# Side-chain changes in a nanobody designed against NIF3

A surface built largely from alanine and glycine gives a binder few side chains to grasp. On the target here, the NGG1p interacting factor NIF3 from Bacteria candidate phyla, such residues lay along helices among leucines and a scattering of polar and charged groups. The chemical problem was to cover the nonpolar patches without leaving buried polar groups short of partners. All structures and binding effects described here were computed, and none was measured in a laboratory.

Target sequence: MTLIESNFVLIRTAVPVAGASKVREAMGAAGAGQQGNYSHCSGSHASTGRFIPLEGAHPAIGQIGQPEEVIEETIEMMCHKDLVENVVLALRGAHPYEEPPIDILPRYDIK

Starting nanobody (VHH) sequence: EVQLVESGGGLVQPGGSLRLSCAASGRTDRAILKGWYRQAPGKGRELVAGIITTVDFTGYADSVKGRFTISRDNAKNTLYLQMNSLRPEDTAVYYCAFVEIKTLRGELKINFYWGQGTLVTVSS

Residues are numbered sequentially along each chain, not by an antibody scheme. In the starting model, the binder's CDR2 loop lay over target A29, A30, A90 and A94, while CDR3 reached target F8, Q34, H80 and L83. Binder L33 in CDR1 and Y37 and L47 in the framework met target N86. Each candidate was made from the incumbent, the best design up to that point, and compared with it. All changes were to the binder.

## T54L and G59S

Binding was assessed for the candidate carrying T54L and G59S, and it was predicted to bind far less strongly than the incumbent. In CDR2, T54 had grazed target A29, and G59 had just reached target L89 and G93. The candidate could not be placed reliably on the target. Either larger side chain might have caused crowding, but their effects could not be separated, and neither was kept.

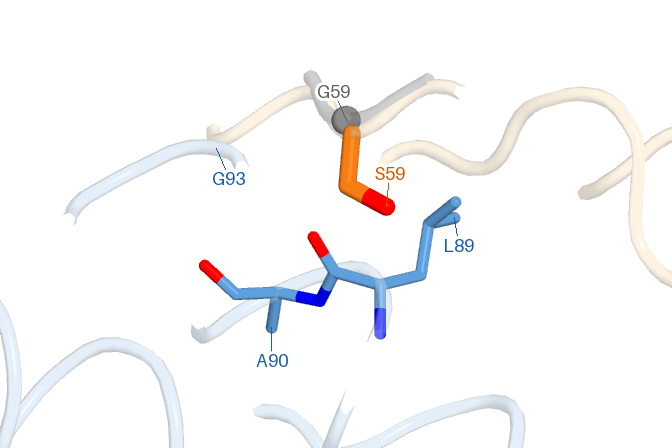
G59S near target L89, A90 and G93, with the candidate overlaid on the earlier pose; in all close-ups the old side chain is gray, the new one orange and the target's residues blue. In every panel, a dashed line is a polar contact in that particular model; a bond that most other predictions lack is treated as absent in the text.

## F57V

In the presence of F57V, predicted binding appeared greatly enhanced. The CDR2 phenylalanine had rested against target K22 and A94, whereas valine settled against G93. Glycine leaves the helix backbone exposed, and a compact side chain plausibly let the loop sit closer to it than a ring allowed. This candidate became the incumbent.

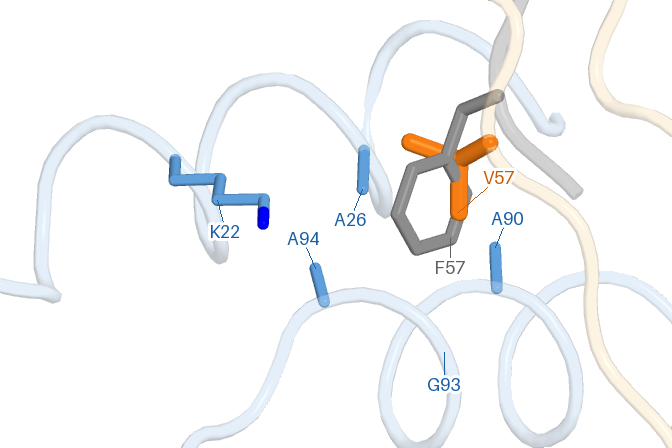
F57V with target K22, G93 and A94.

## T54I

The binder was altered by T54I, and its modelled grip stayed about as it was. Isoleucine, like threonine, only brushed target A29. This CDR2 position seemed too peripheral for extra nonpolar surface to be useful, and T54 remained.

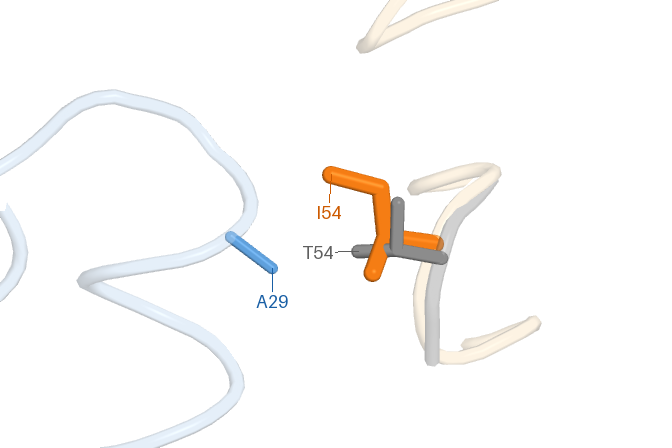
T54I beside target A29.

## L33F

For the L33F candidate, binding was expected to be far weaker than the incumbent's. The CDR1 leucine had leaned on target N86, and phenylalanine kept that contact while also reaching L89. However, the backbone of binder L47 lost its hydrogen bond to target E85. The ring may have wedged the neighbouring framework away from the helix, costing more than the added contact supplied. L33 was retained.

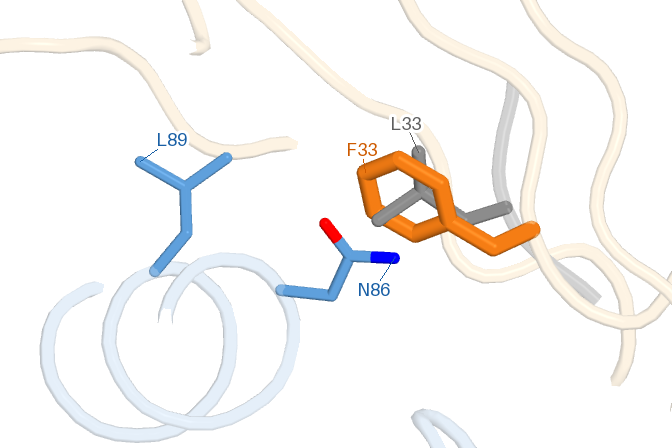
L33F with target N86 and L89.

## V55G

When V55G was assessed, the candidate was predicted to bind much less strongly than the incumbent. V55 in CDR2 had lain against target E25 and A29, and with glycine no dependable pose emerged. Removing the side chain probably gave up nonpolar contact and may also have made the loop more flexible. The valine stayed.

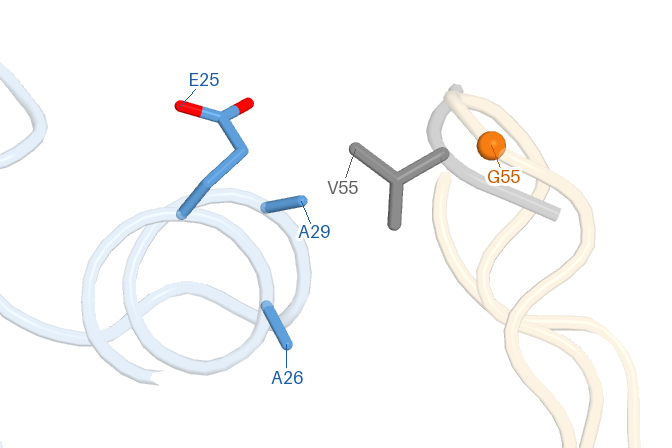
V55G near target E25, A26 and A29, with the candidate overlaid on the earlier pose.

## V57Y

With V57Y present, computed binding appeared sharply diminished. Valine had fitted against target G93, but the tyrosine candidate had no well-defined placement. Both aromatic residues tried here fared much worse than valine, suggesting that this stretch of helix suited a small side chain. V57 was kept.

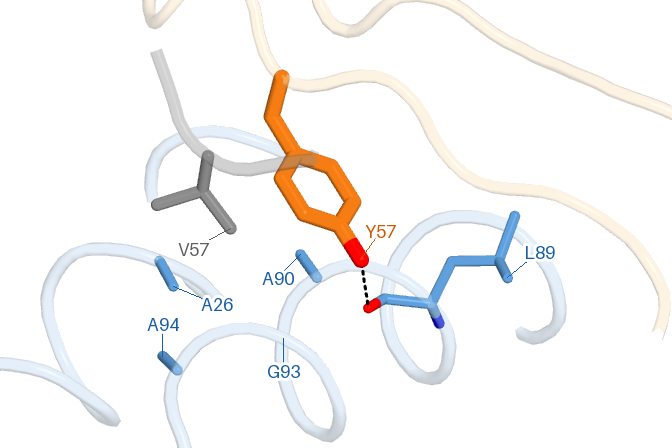
V57Y with target A90, G93 and A94.

## I32G and I101F

The binder received I32G and I101F together, which left its predicted grip roughly unchanged. In CDR1, I32 had covered target A30, while glycine merely skimmed A29. In CDR3, F101 preserved the isoleucine's contact with target L83 and extended to A30 and G31. The ring may have made up for the missing CDR1 side chain, although neither change was tested alone. The pair was not adopted.

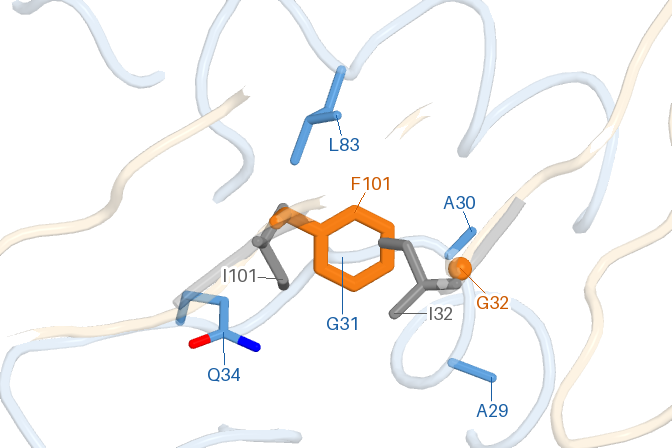
I101F and I32G with target A29, A30, G31 and L83.

## V99Y

With V99Y, the expectation was for much weaker binding than the incumbent's. Binder V99 in CDR3 had made only glancing contact with target L83 and N86, and tyrosine left the complex without a reliable pose. Light contact need not mean spare room, and the space was probably too small for a ring. The change was dropped.

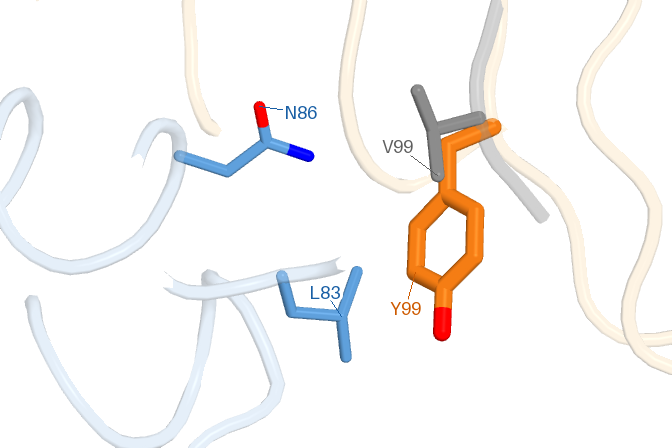
V99Y near target L83 and N86, with the candidate overlaid on the earlier pose.

## L108N

Assessment of L108N gave a candidate predicted to bind about as strongly as the incumbent. The CDR3 leucine had nestled against target F8, Q34 and H80. Asparagine held on to Q34, left the two rings and formed a hydrogen bond to the backbone of target G36. The polar interaction seemed to offset the lost packing without exceeding it, so L108 remained.

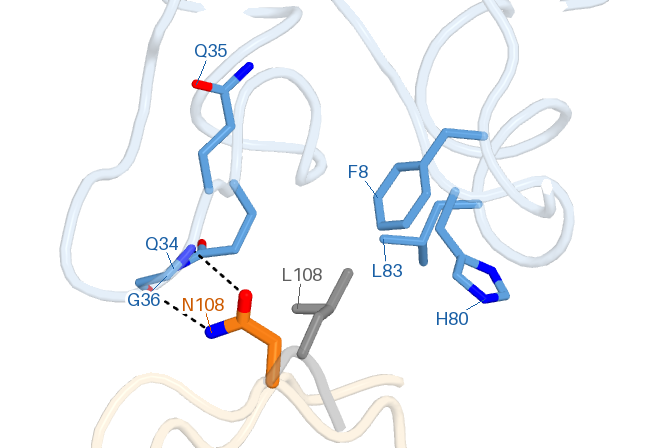
L108N with target F8, Q34, G36 and H80.

## I110W

In the presence of I110W, modelled binding appeared severely reduced. I110 in CDR3 had sat against target H80 and L83, whereas the tryptophan candidate found no convincing position. Both side chains are hydrophobic, so the size and rigidity of the indole were the likelier problem. Isoleucine was retained.

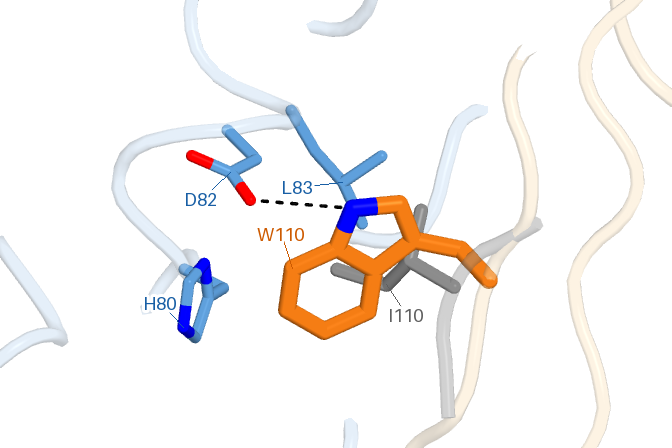
I110W with target H80, D82 and L83.

## T103Y

The binder was altered by T103Y, and its predicted grip loosened greatly. This CDR3 threonine, hydrogen-bonded to target Q34 in the starting model, lay against N37 in the incumbent. With tyrosine, the pose became uncertain. Its hydroxyl sits at the end of a bulky ring, which the target loop may have been unable to accommodate. The change was discarded.

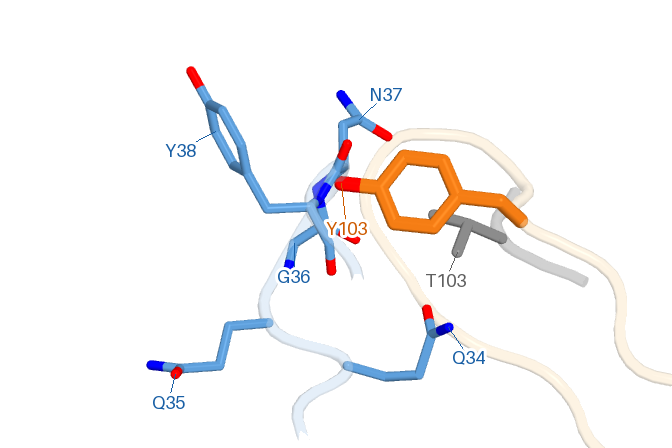
T103Y near target Q34, G36 and N37, with the candidate overlaid on the earlier pose.

## V55S

For the V55S candidate, binding was expected to fall far below the incumbent's. Valine had contacted target E25 and A29, and serine, like glycine before it, yielded no trustworthy pose. A hydroxyl near the glutamate did not rescue the smaller residue. Both results pointed to a need for valine's branched nonpolar bulk, and V55 stayed.

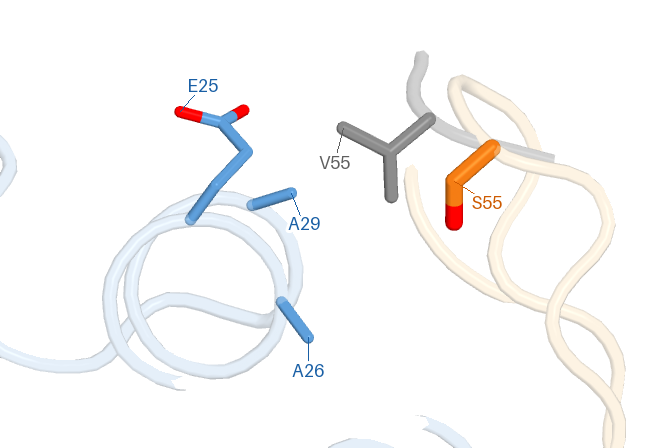
V55S with target E25, A26 and A29.

## I52V and T103V

The candidate combining I52V and T103V was assessed, and it was predicted to bind more strongly than the incumbent. In CDR2, V52 covered the same target residues as isoleucine, A29, A30 and A90, with one carbon fewer. In CDR3, replacing threonine's hydroxyl with a methyl moved the contact from target N37 to Q34. A closer fit over the alanines or better packing at the loop could have helped, but this comparison could not tell which. Both changes passed into the new incumbent.

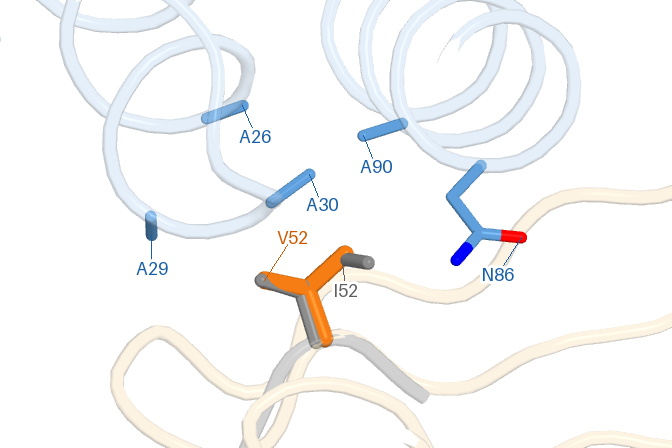
I52V with target A29, A30 and A90.

## I32Y and I110M

With I32Y and I110M present, predicted binding appeared heavily diminished. Binder I32 had rested on target A30, and I110 on H80 and L83, but the candidate could not be positioned with confidence. Tyrosine added bulk in CDR1, and methionine replaced a branched CDR3 side chain with a more flexible one. Either could have been responsible, and both isoleucines were kept.

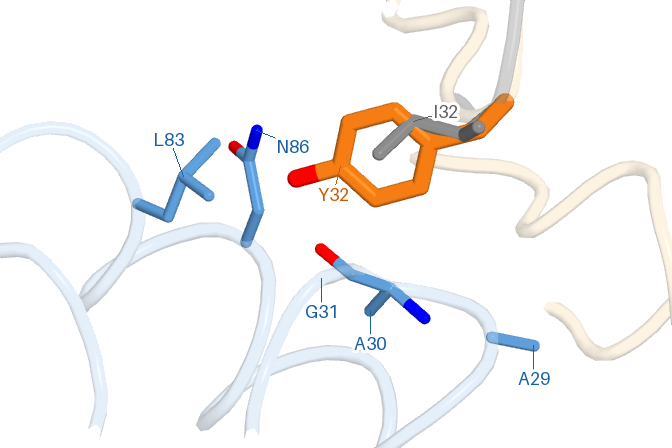
I32Y near target A29, A30 and G31, with the candidate overlaid on the earlier pose.

## G59V

The binder received G59V, and its computed grip slackened considerably. Glycine had hardly reached target L89 and G93, while valine pressed directly on L89. Elsewhere, binder L47 lost contact with target N86, and the backbone of binder G106 lost its hydrogen bond to target N37. Binder D62 also moved away from the like-charged target E99, a relief that evidently did not compensate.

Such scattered effects suggested that the added side chain shifted the whole nanobody. Together with the tolerance of T54I, this also cast suspicion on G59S in the earlier pair, without proving it responsible. G59 remained.

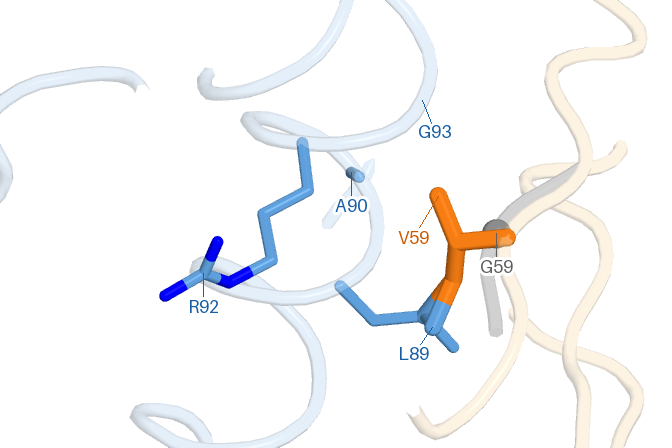
G59V with target L89, R92 and G93.

## V99T

For the V99T candidate, binding was expected to be stronger than the incumbent's. Where valine had just touched target L83 and N86, threonine formed a hydrogen bond to N86. It has nearly valine's shape, so it probably gave the target's amide a partner without the crowding suspected for tyrosine. This candidate became the incumbent.

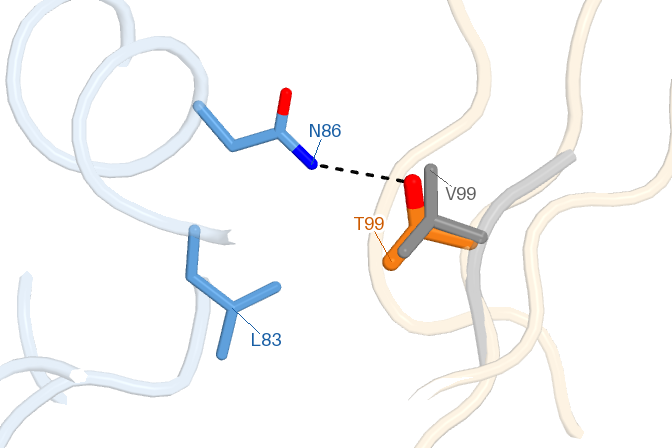
V99T with target L83 and N86.

## F112Y

When F112Y was assessed, predicted binding was about as strong as the incumbent's. F112 in CDR3 was by then only lightly touching target D82, L83 and N86. Tyrosine added hydrogen bonds to N86 and to the backbone of D82. The contacts did not explain the lack of gain, though such bonds can simply replace those made with water. F112 was retained.

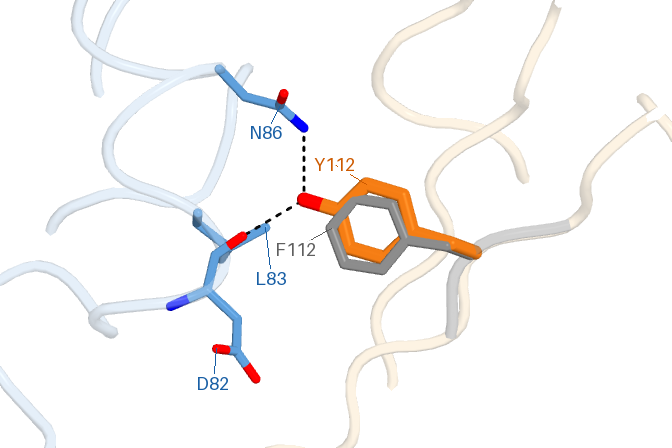
F112Y with target D82, L83 and N86.

## T58K and R105G

In the presence of T58K and R105G, modelled binding appeared essentially unaffected. In CDR2, lysine grazed target G93 just as threonine had. In CDR3, R105 had no persistent target contact, and glycine only brushed N37. Both positions seemed marginal to the interface, and the pair was not carried forward.

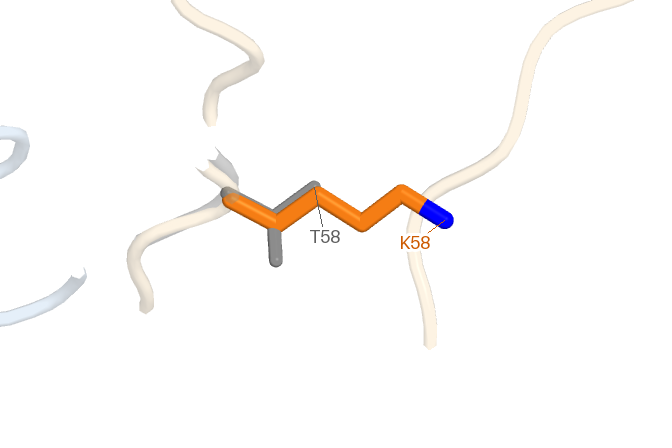
T58K, with no target residue close enough to be drawn.

## V103T

The binder was altered by V103T, and its predicted grip held about steady. Restoring threonine moved this CDR3 contact from target Q34 back to N37. Either small branched residue therefore seemed adequate, which implied that I52V had supplied most of the earlier pair's gain, although T99 had been introduced in between. V103 stayed.

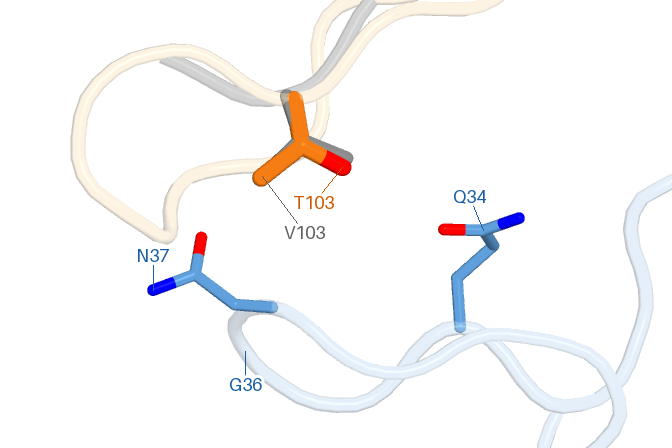
V103T with target Q34, G36 and N37.

## The resulting design

The best design overall carried I52V, F57V, V99T and T103V. It was predicted to bind far more strongly than the starting nanobody, and its interface was modelled with confidence.

Final sequence: EVQLVESGGGLVQPGGSLRLSCAASGRTDRAILKGWYRQAPGKGRELVAGIVTTVDVTGYADSVKGRFTISRDNAKNTLYLQMNSLRPEDTAVYYCAFTEIKVLRGELKINFYWGQGTLVTVSS

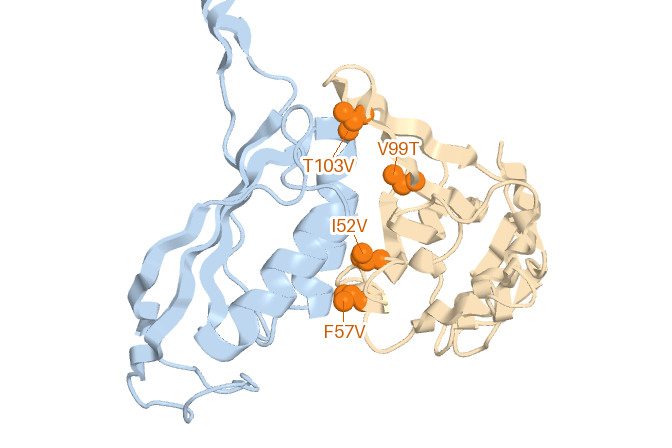
The whole final complex, with the target pale blue, the binder pale orange and the side chains that differ from the start shown as orange spheres.

## What the target wanted from a binder

The predictions favored compact nonpolar side chains over the target's alanine- and glycine-rich helices. Binder V52 covered target A29, A30 and A90, V55 met E25 and A29, and V57 lay on G93 and A94. Small had a limit, since glycine and serine fared poorly at binder position 55, whereas position 59 did best with no side chain.

Around target N86, the models favored hydrogen bonds from binder Y37 and T99, flanked by L33 and L47, with the L47 backbone bonded to target E85. Binder I32 covered target A30, and I101, L108 and I110 supplied aliphatic contact across the patch of target L83, H80 and F8. Binder position 103 accepted valine or threonine, and 108 tolerated asparagine.

The main thing to avoid was excess bulk. Aromatic residues at binder positions 33, 57, 99, 103 and 110 were each predicted to weaken binding greatly. New contacts counted for little when they came at the expense of existing ones, and the computed gains all came from side chains of the same size or smaller.